A tryptophan on a helix, with a phenylalanine two turns away, marked the hydrophobic end of an otherwise arginine-rich site on an Arm DNA-binding domain-containing protein from Burkholderiales. All structures and binding effects here were predicted by a model, and none is an experimental finding.

Target sequence: MGQLNELLIKAAQPRNTEYLLADGEGLYLRVRPTAKVWVYRYKREGKEAKLSLGHYPALSLAAARKKSRAEAEKLASGADPRLARREDRERERVSRLSTFELTARAWHAQAWKDRQWSAGYAKKVMRHLELHVFRSGAP

Starting 83-residue minibinder: SDREVGQLLMLLPVVKQALKSAKREYLEGGDDFFYEKYGDPITEKDVKRAIVERAFDDVEEVIPEEMKPALRKMKKMFLAALQ

Backbone model:
Amino acid sequence: MGQLNELLIKAAQPRNTEYLLADGEGLYLRVRPTAKVWVYRYKREGKEAKLSLGHYPALSLAAARKKSRAEAEKLASGADPRLARREDRERERVSRLSTFELTARAWHAQAWKDRQWSAGYAKKVMRHLELHVFRSGAP
Amino acid sequence: SDREVGQLLMLLPVVKQALKSAKREYLEGGDDFFYEKYGDPITEKDVKRAIVERAFDDVEEVIPEEMKPALRKMKKMFLAALQ
Repeated sequence: MGQLNELLIKAAQPRNTEYLLADGEGLYLRVRPTAKVWVYRYKREGKEAKLSLGHYPALSLAAARKKSRAEAEKLASGADPRLARREDRERERVSRLSTFELTARAWHAQAWKDRQWSAGYAKKVMRHLELHVFRSGAP
Repeated sequence: SDREVGQLLMLLPVVKQALKSAKREYLEGGDDFFYEKYGDPITEKDVKRAIVERAFDDVEEVIPEEMKPALRKMKKMFLAALQ
């Protein structure tokens, strides 16, 4: 049984600084000056952690309770919810680097064709991309 | 110049990818870092601006220094399109 209801959430007024309203079982509504955000708070290995779940009212109270329970189940099974989200974001960063390199190579191939570059010039341009544009450097 | 146009075309797919990621992060409520750096935007325009700012910061982290002037020019174009 959660402590919050729609009336309490709607009545929550912004203050000069943010504050939290507890629903129970690690779920809080963070009331910022301009937004209300659902947060799951937990401890792991003696350290406090928190994880945003979504904005009120787009994420309803019922949906926020469902999400916080899912995160609590991950924690109970030995996973760390914050680590999982961090790993997803790292995969996205690696994907952005790969996309950039693929796009630059596709541009080079099209420019070679469209501008009718000599093979020597095309290799010079690719060498420049490898040395100065791509992070991995030349092979 | 042709060099500048080529650089902008190379960046566009990465920027589009980063915009999708930044939008998803905003819909998840952001973390403390997002709030501290980009704020809690009130209007739809302010939300779009925060998403653009986040996305371009993310792209800047993975591209070389030589490409950063082109990225900043593209950022200005995206921000101007929000007006």

Each candidate was built on the baseline, the best design up to that point, and compared with it. Substituted residues are the binder's, and the residues they touch are the target's.

The first candidate had alanine in place of Gly6, which grazed Trp107, and aspartate in place of Val62, which lay against Arg93 and Leu97 and made a backbone hydrogen bond to Arg135. The predicted effect on binding was favorable, and both were carried forward. Ala6 packed against Trp107, while Asp62 kept the Leu97 contact and formed salt bridges with Arg93 and Arg96. Either the added methyl group or the complementary charge could have helped.

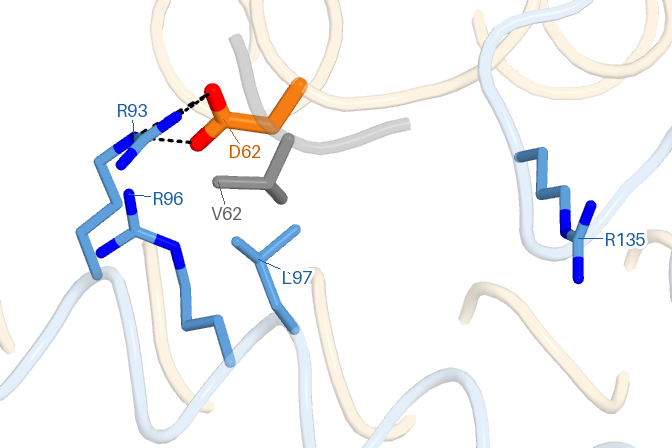
Aspartate in place of Val62 near Arg93, Arg96, Leu97 and Arg135, with the old side chain gray, the new one orange and target residues blue. Dashes in these pictures mark polar contacts in a single prediction; a bond that most other predictions lack is treated as absent in the text.

Next came arginine in place of Met10, which contacted Ala104 and Trp107, with glutamine in place of Glu66, which hydrogen-bonded to His128. The pair was classed as strongly affinity-reducing in the prediction. No reliable pose emerged, possibly because arginine brought charge into a hydrophobic patch.

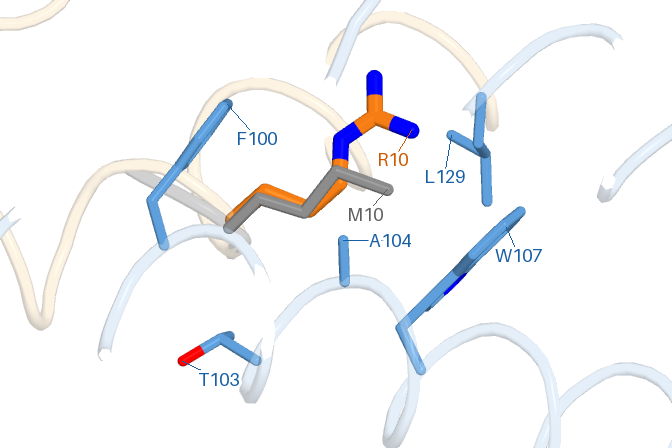
Arginine in place of Met10, overlaid on the baseline pose near Phe100, Ala104 and Trp107.

Threonine in place of Ser21, a hydrogen-bond partner of Glu92, was combined with tryptophan in place of Tyr35, which rested on Arg32. By the model's estimate, this variant probably bound much less strongly. Its placement was uncertain, so the contacts offered no explanation.

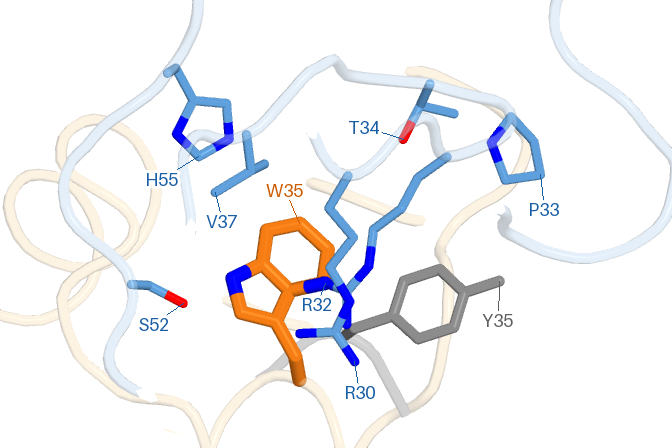
Tryptophan in place of Tyr35, near Arg30, Arg32, Thr34 and His55.

Isoleucine in place of Met10 changed only the side chain facing Ala104 and Trp107. Against the target, it was predicted to perform better than the baseline, and it was kept. Ile10 retained both contacts, added Phe100 and Thr103, and hydrogen-bonded to Thr103 through its backbone. The compact, branched side chain apparently filled this patch more fully than methionine.

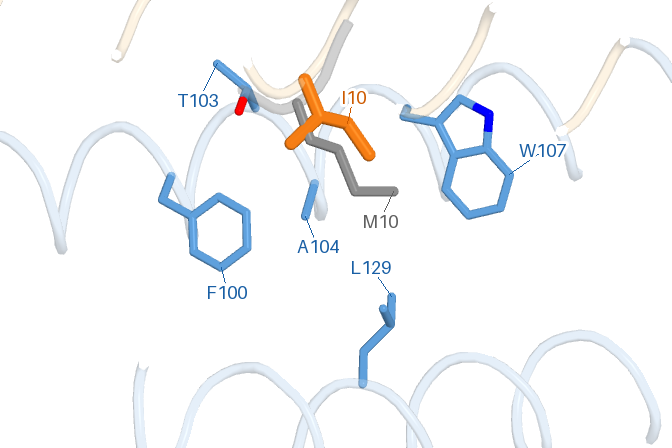
Isoleucine in place of Met10, among Phe100, Thr103, Ala104 and Trp107.

Asparagine in place of Glu28 altered a residue that paired backbones with Leu53 and Gly54 and formed salt bridges with Arg85 and Arg89. The computed effect on binding was unfavorable. Asn28 kept only the Gly54 backbone bond, suggesting that the arginine pair needed glutamate's charge and reach.

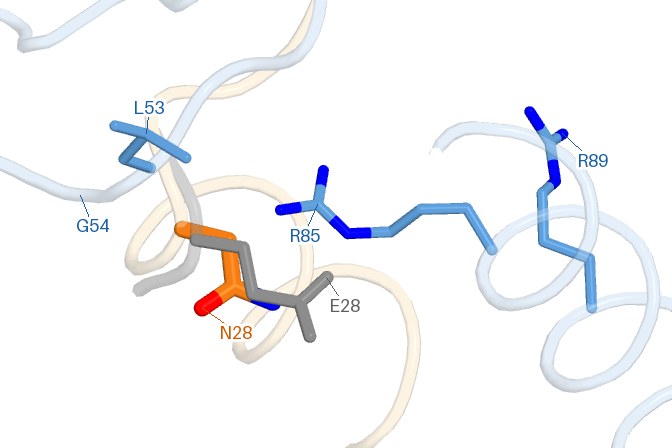
Asparagine in place of Glu28, near Leu53, Gly54, Arg85 and Arg89.

One candidate had glutamate in place of both Gln17 and Gly39. Gln17 hydrogen-bonded to Ser95 and Thr99 and lay along Arg96, while Gly39 had no lasting contact. The prediction classed the pair as sharply affinity-reducing. The complex could not be modelled with confidence; losing glutamine's hydrogen-bond donor may have contributed.

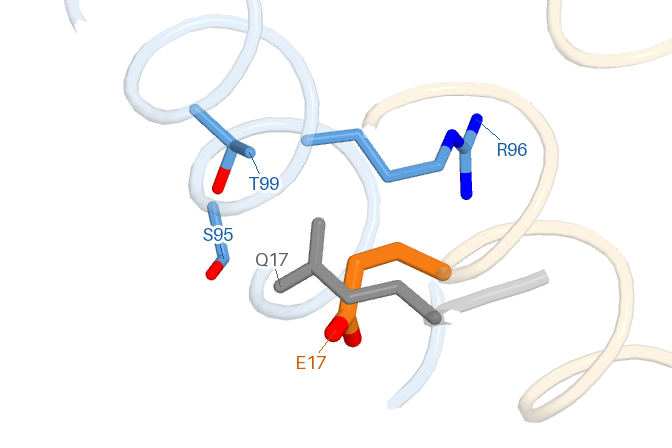
Glutamate in place of Gln17, beside Ser95, Arg96 and Thr99.

Leucine in place of Pro64 changed a loop residue nestled against Phe100 and Val133. This variant probably bound far less strongly, according to the model. Leu64 touched His132, Val133 and Phe134 but left Phe100. That contact, or the rigidity proline gave the loop, seemed to matter more than extra hydrophobic bulk.

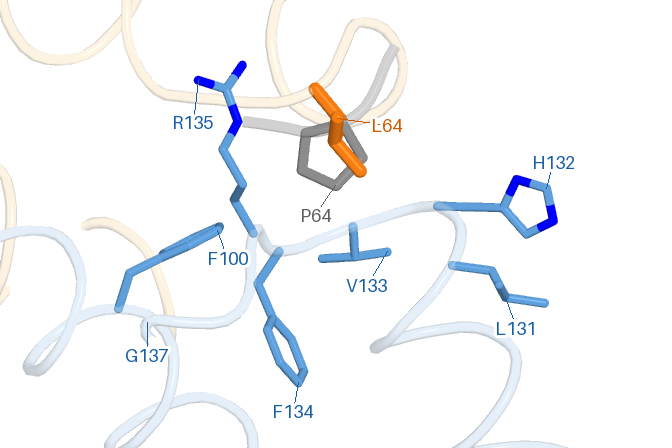
Leucine in place of Pro64, near Phe100, His132, Val133 and Phe134.

Valine in place of Ile10, which spanned Phe100 to Trp107, came with methionine in place of Gln17, the partner of Ser95 and Thr99. The variant was expected to perform worse than the baseline. The shorter Val10 lost Trp107 and the backbone bond to Thr103, and Met17 stayed against Ser95, Arg96 and Thr99 without hydrogen bonds. Either loss could have been responsible.

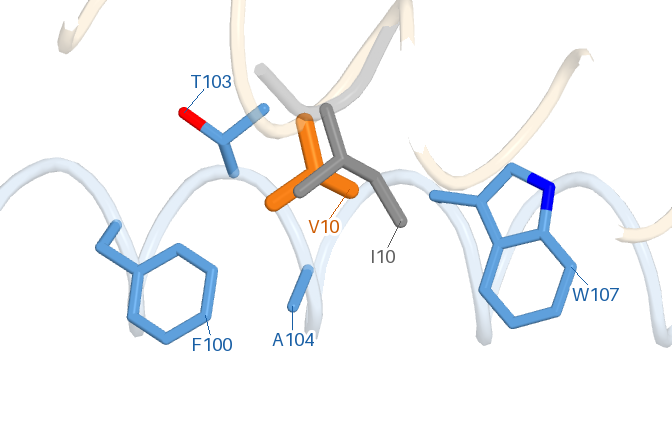
Valine in place of Ile10, facing Phe100, Thr103, Ala104 and Trp107.

Arginine in place of Asp32, which formed salt bridges with Arg30 and Lys50, accompanied alanine in place of Ile42, which contacted Thr34. The predicted effect on binding was very unfavorable. No dependable pose was found. Repulsion from the basic target residues was a plausible cause, as was the trimmed contact with Thr34.

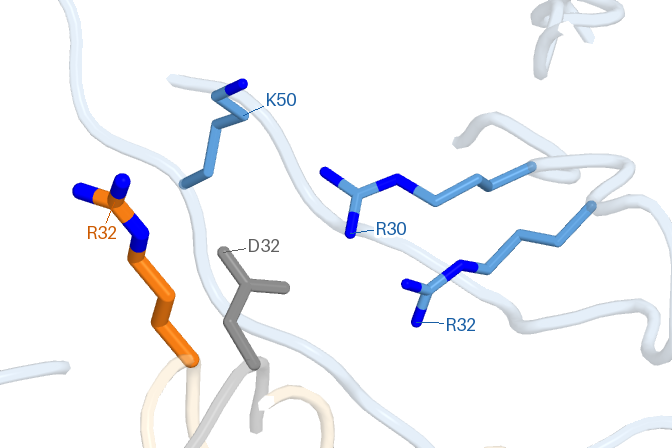
Arginine in place of Asp32, near the target's Arg30, Arg32 and Lys50.

Another candidate had valine in place of Gln17, which engaged Ser95, Arg96 and Thr99, and lysine in place of Glu65, which had no consistent partner. It was classed as strongly affinity-reducing by the model. Val17 reached only Thr99, and Lys65 made no stable contact. The lost hydrogen bonds offered the likelier explanation, though the charge reversal could not be excluded.

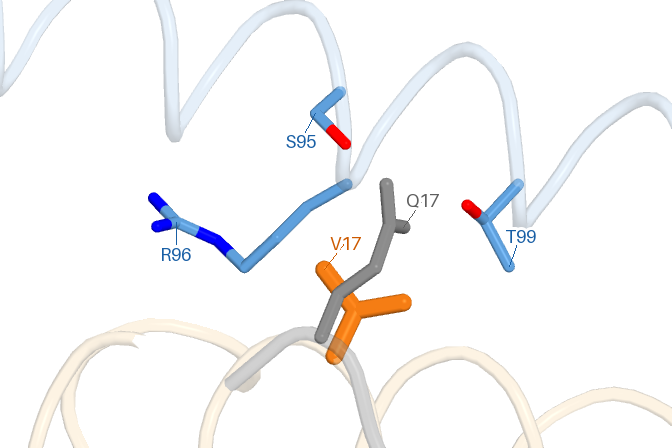
Valine in place of Gln17, near Ser95, Arg96 and Thr99.

Leucine in place of Val14 enlarged a side chain seated among Arg96, Thr99 and Phe100. The modelled variant probably bound much less strongly. It had no trustworthy pose, which hinted that this space had little room beyond valine.

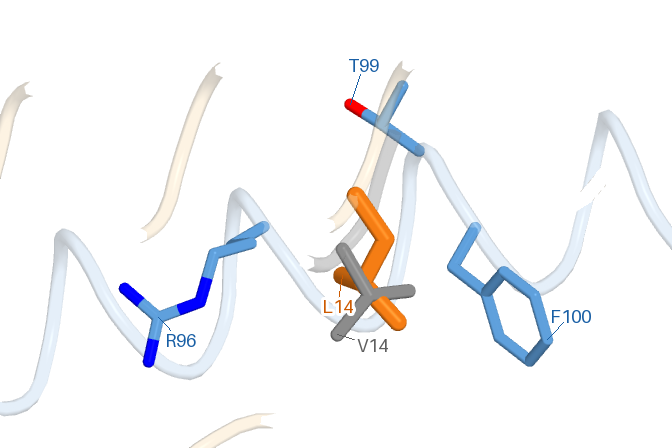
Leucine in place of Val14, among Arg96, Thr99 and Phe100.

Tryptophan in place of Gln17 put a large ring where the amide had bonded to Ser95 and Thr99. It was predicted to perform far worse than the baseline. The model could not settle on a placement, perhaps because the ring neither fitted against the target helix nor reproduced those bonds.

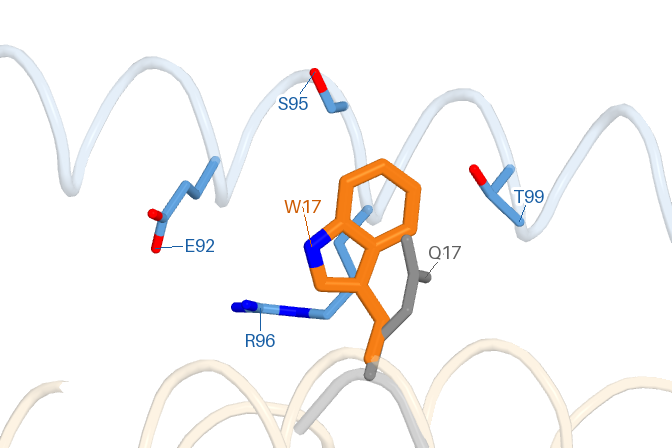
Tryptophan in place of Gln17, near Glu92, Ser95, Arg96 and Thr99.

Serine in place of Val14, the neighbor of Arg96, Thr99 and Phe100, was paired with aspartate in place of Tyr35, which touched Arg32 and hydrogen-bonded to His55. The computed effect on binding was highly unfavorable. The pose was unresolved, and both substitutions removed nonpolar surface, so neither could be singled out.

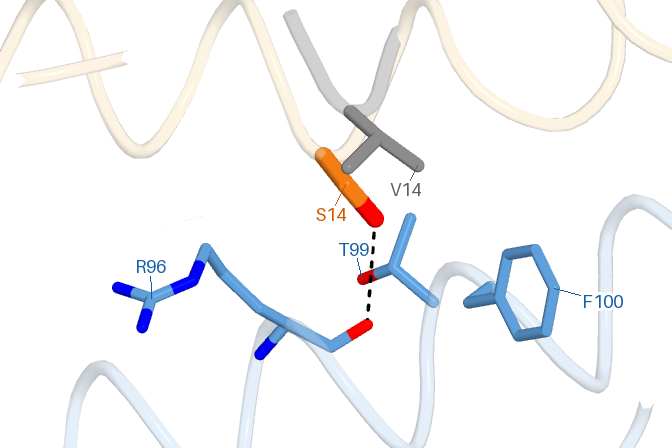
Serine in place of Val14, beside Arg96, Thr99 and Phe100.

Arginine in place of Asp2, which formed a salt bridge with Arg115, came with valine in place of Pro64, which sat against Phe100 and Val133. The predicted classification was strongly affinity-reducing. Arg2 now lay beside the like-charged Arg115, and Val64 touched His132 and Val133 but missed Phe100, as leucine had. Both changes may have been costly.

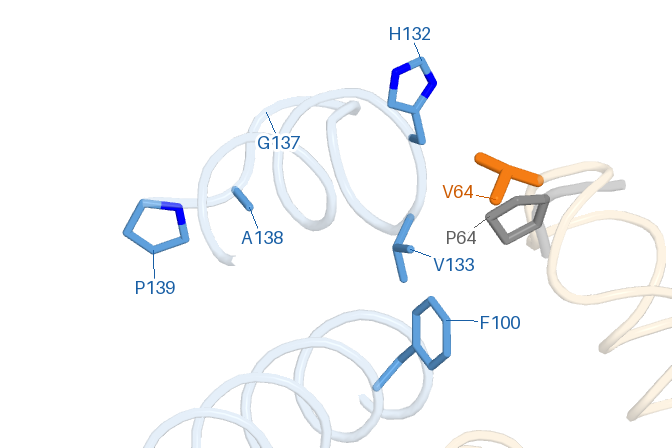
Valine in place of Pro64, near Phe100, His132 and Val133.

Glutamine in place of Ala18, which grazed Arg96, was combined with tyrosine in place of Leu27, which brushed Leu53, Gly54 and His55. The model indicated that this variant probably bound far less strongly. With no reliable pose, crowding by the larger side chains remained a guess.

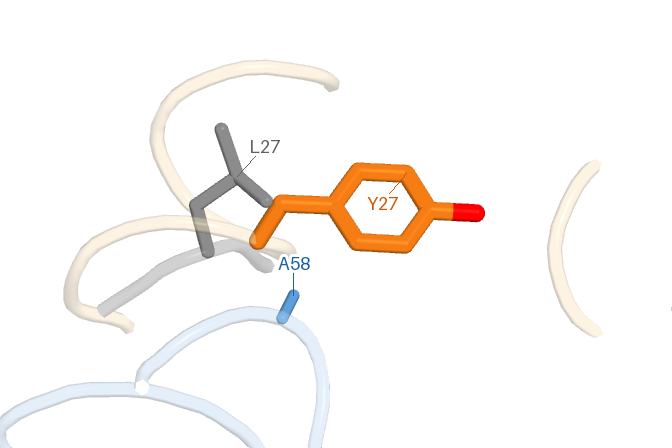
Tyrosine in place of Leu27, with the target's Ala58.

Glycine in place of Ala6, which rested on Trp107, went with aspartate in place of Pro64, the contact for Phe100 and Val133. The variant was expected to perform much worse than the baseline. Gly6 scarcely reached Trp107, and Asp64 touched only His132. Thinner packing against both aromatic residues was a likely reason.

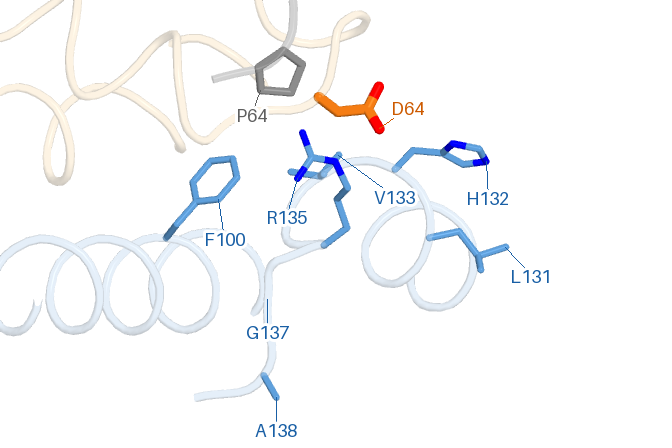
Aspartate in place of Pro64, near Phe100, His132 and Val133.

Tyrosine in place of Ala18, at the edge of Arg96, accompanied glutamine in place of Glu28, the salt-bridge partner of Arg85 and Arg89. The predicted effect on binding was very unfavorable. No convincing complex emerged. Neutralizing position 28 may have hurt, as it seemed to with asparagine, but so may the bulk at position 18.

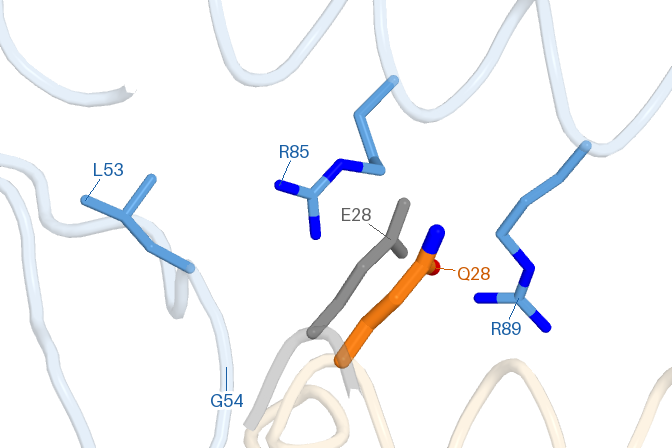
Glutamine in place of Glu28, near Leu53, Gly54, Arg85 and Arg89.

Isoleucine in place of Leu27 reshaped a residue in light contact with Leu53, Gly54 and His55. The prediction classed it as affinity-reducing. Ile27 only skimmed Gly54, and the binder's Glu28 stopped packing against Arg85. Branching close to the backbone may have disturbed the end of the binder's first helix.

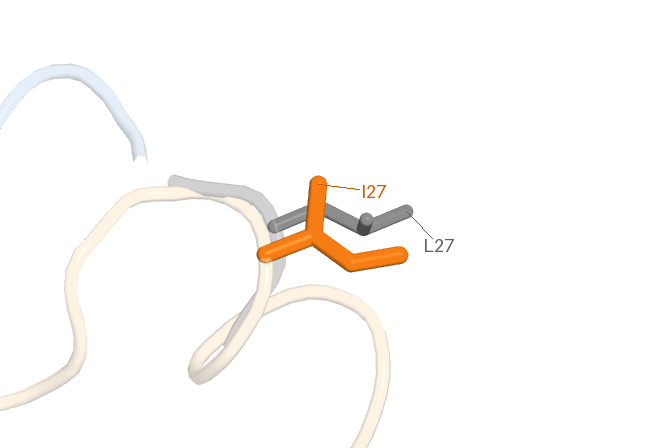
Isoleucine in place of Leu27, with no target residue near enough to be drawn.

Lysine in place of Arg24 was combined with arginine in place of Asp40. Arg24 formed salt bridges with Asp88 and Glu92 but sat near Arg89, while Asp40 paired with Arg32. By the model's estimate, this variant probably bound more strongly, and both substitutions were kept. Lys24 preserved both bridges without the close approach to Arg89, and Arg40 only grazed Pro33 and Thr34. The binder's Tyr35 and Tyr38 settled onto Thr34, while its Asp32 let go of Arg30 and Lys50. Reduced repulsion or the rearranged loop could have explained the gain.

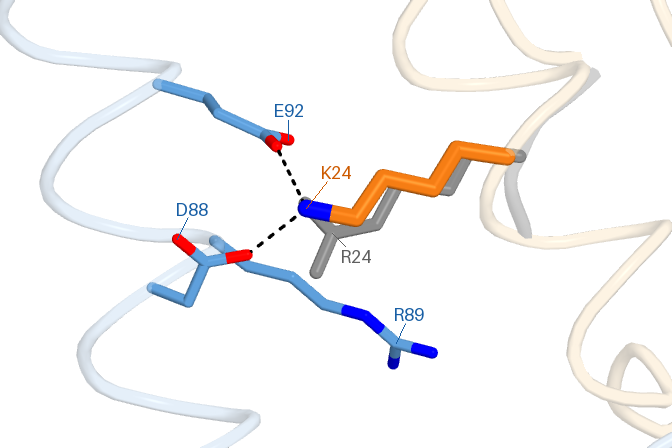
Lysine in place of Arg24, near Asp88, Arg89 and Glu92.

That candidate was the best overall, carrying Ala6, Ile10, Lys24, Arg40 and Asp62. It had a confidently modelled interface and was predicted to bind far better than the starting design.

Final sequence: SDREVAQLLILLPVVKQALKSAKKEYLEGGDDFFYEKYGRPITEKDVKRAIVERAFDDVEEDIPEEMKPALRKMKKMFLAALQ

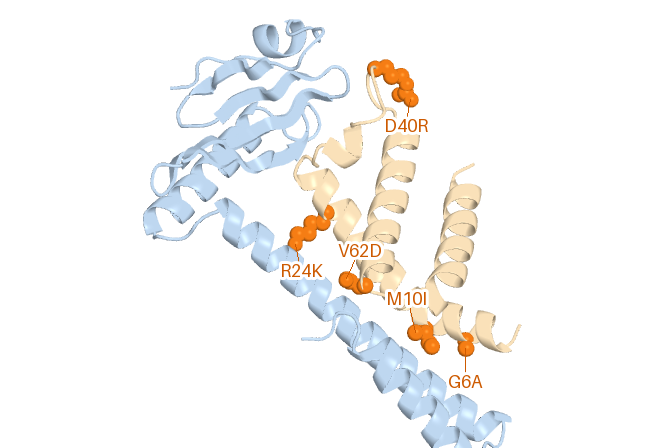
The final complex, with the target pale blue, the binder pale orange and side chains that differ from the start as orange spheres.

For this target, the predictions favored closely fitted nonpolar side chains on the patch from Phe100 to Trp107: isoleucine at binder position 10, valine at 14 and proline at 64, with alanine at 6. Along the polar stretch, they favored glutamine at 17 for Ser95 and Thr99, and glutamate at 28 for Arg85 and Arg89, with its backbone paired to the target's strand. Aspartate at 62 facing Arg93 and lysine at 24 facing Asp88 and Glu92 also suited the site, although each, like Ala6, arrived with another substitution.

The predictions argued against extra bulk at binder positions 14 and 17, isoleucine for leucine at 27, and removing the proline at 64 or the charge at 28. With less certainty, they also disfavored arginine in the hydrophobic patch or directly opposite the target's basic residues.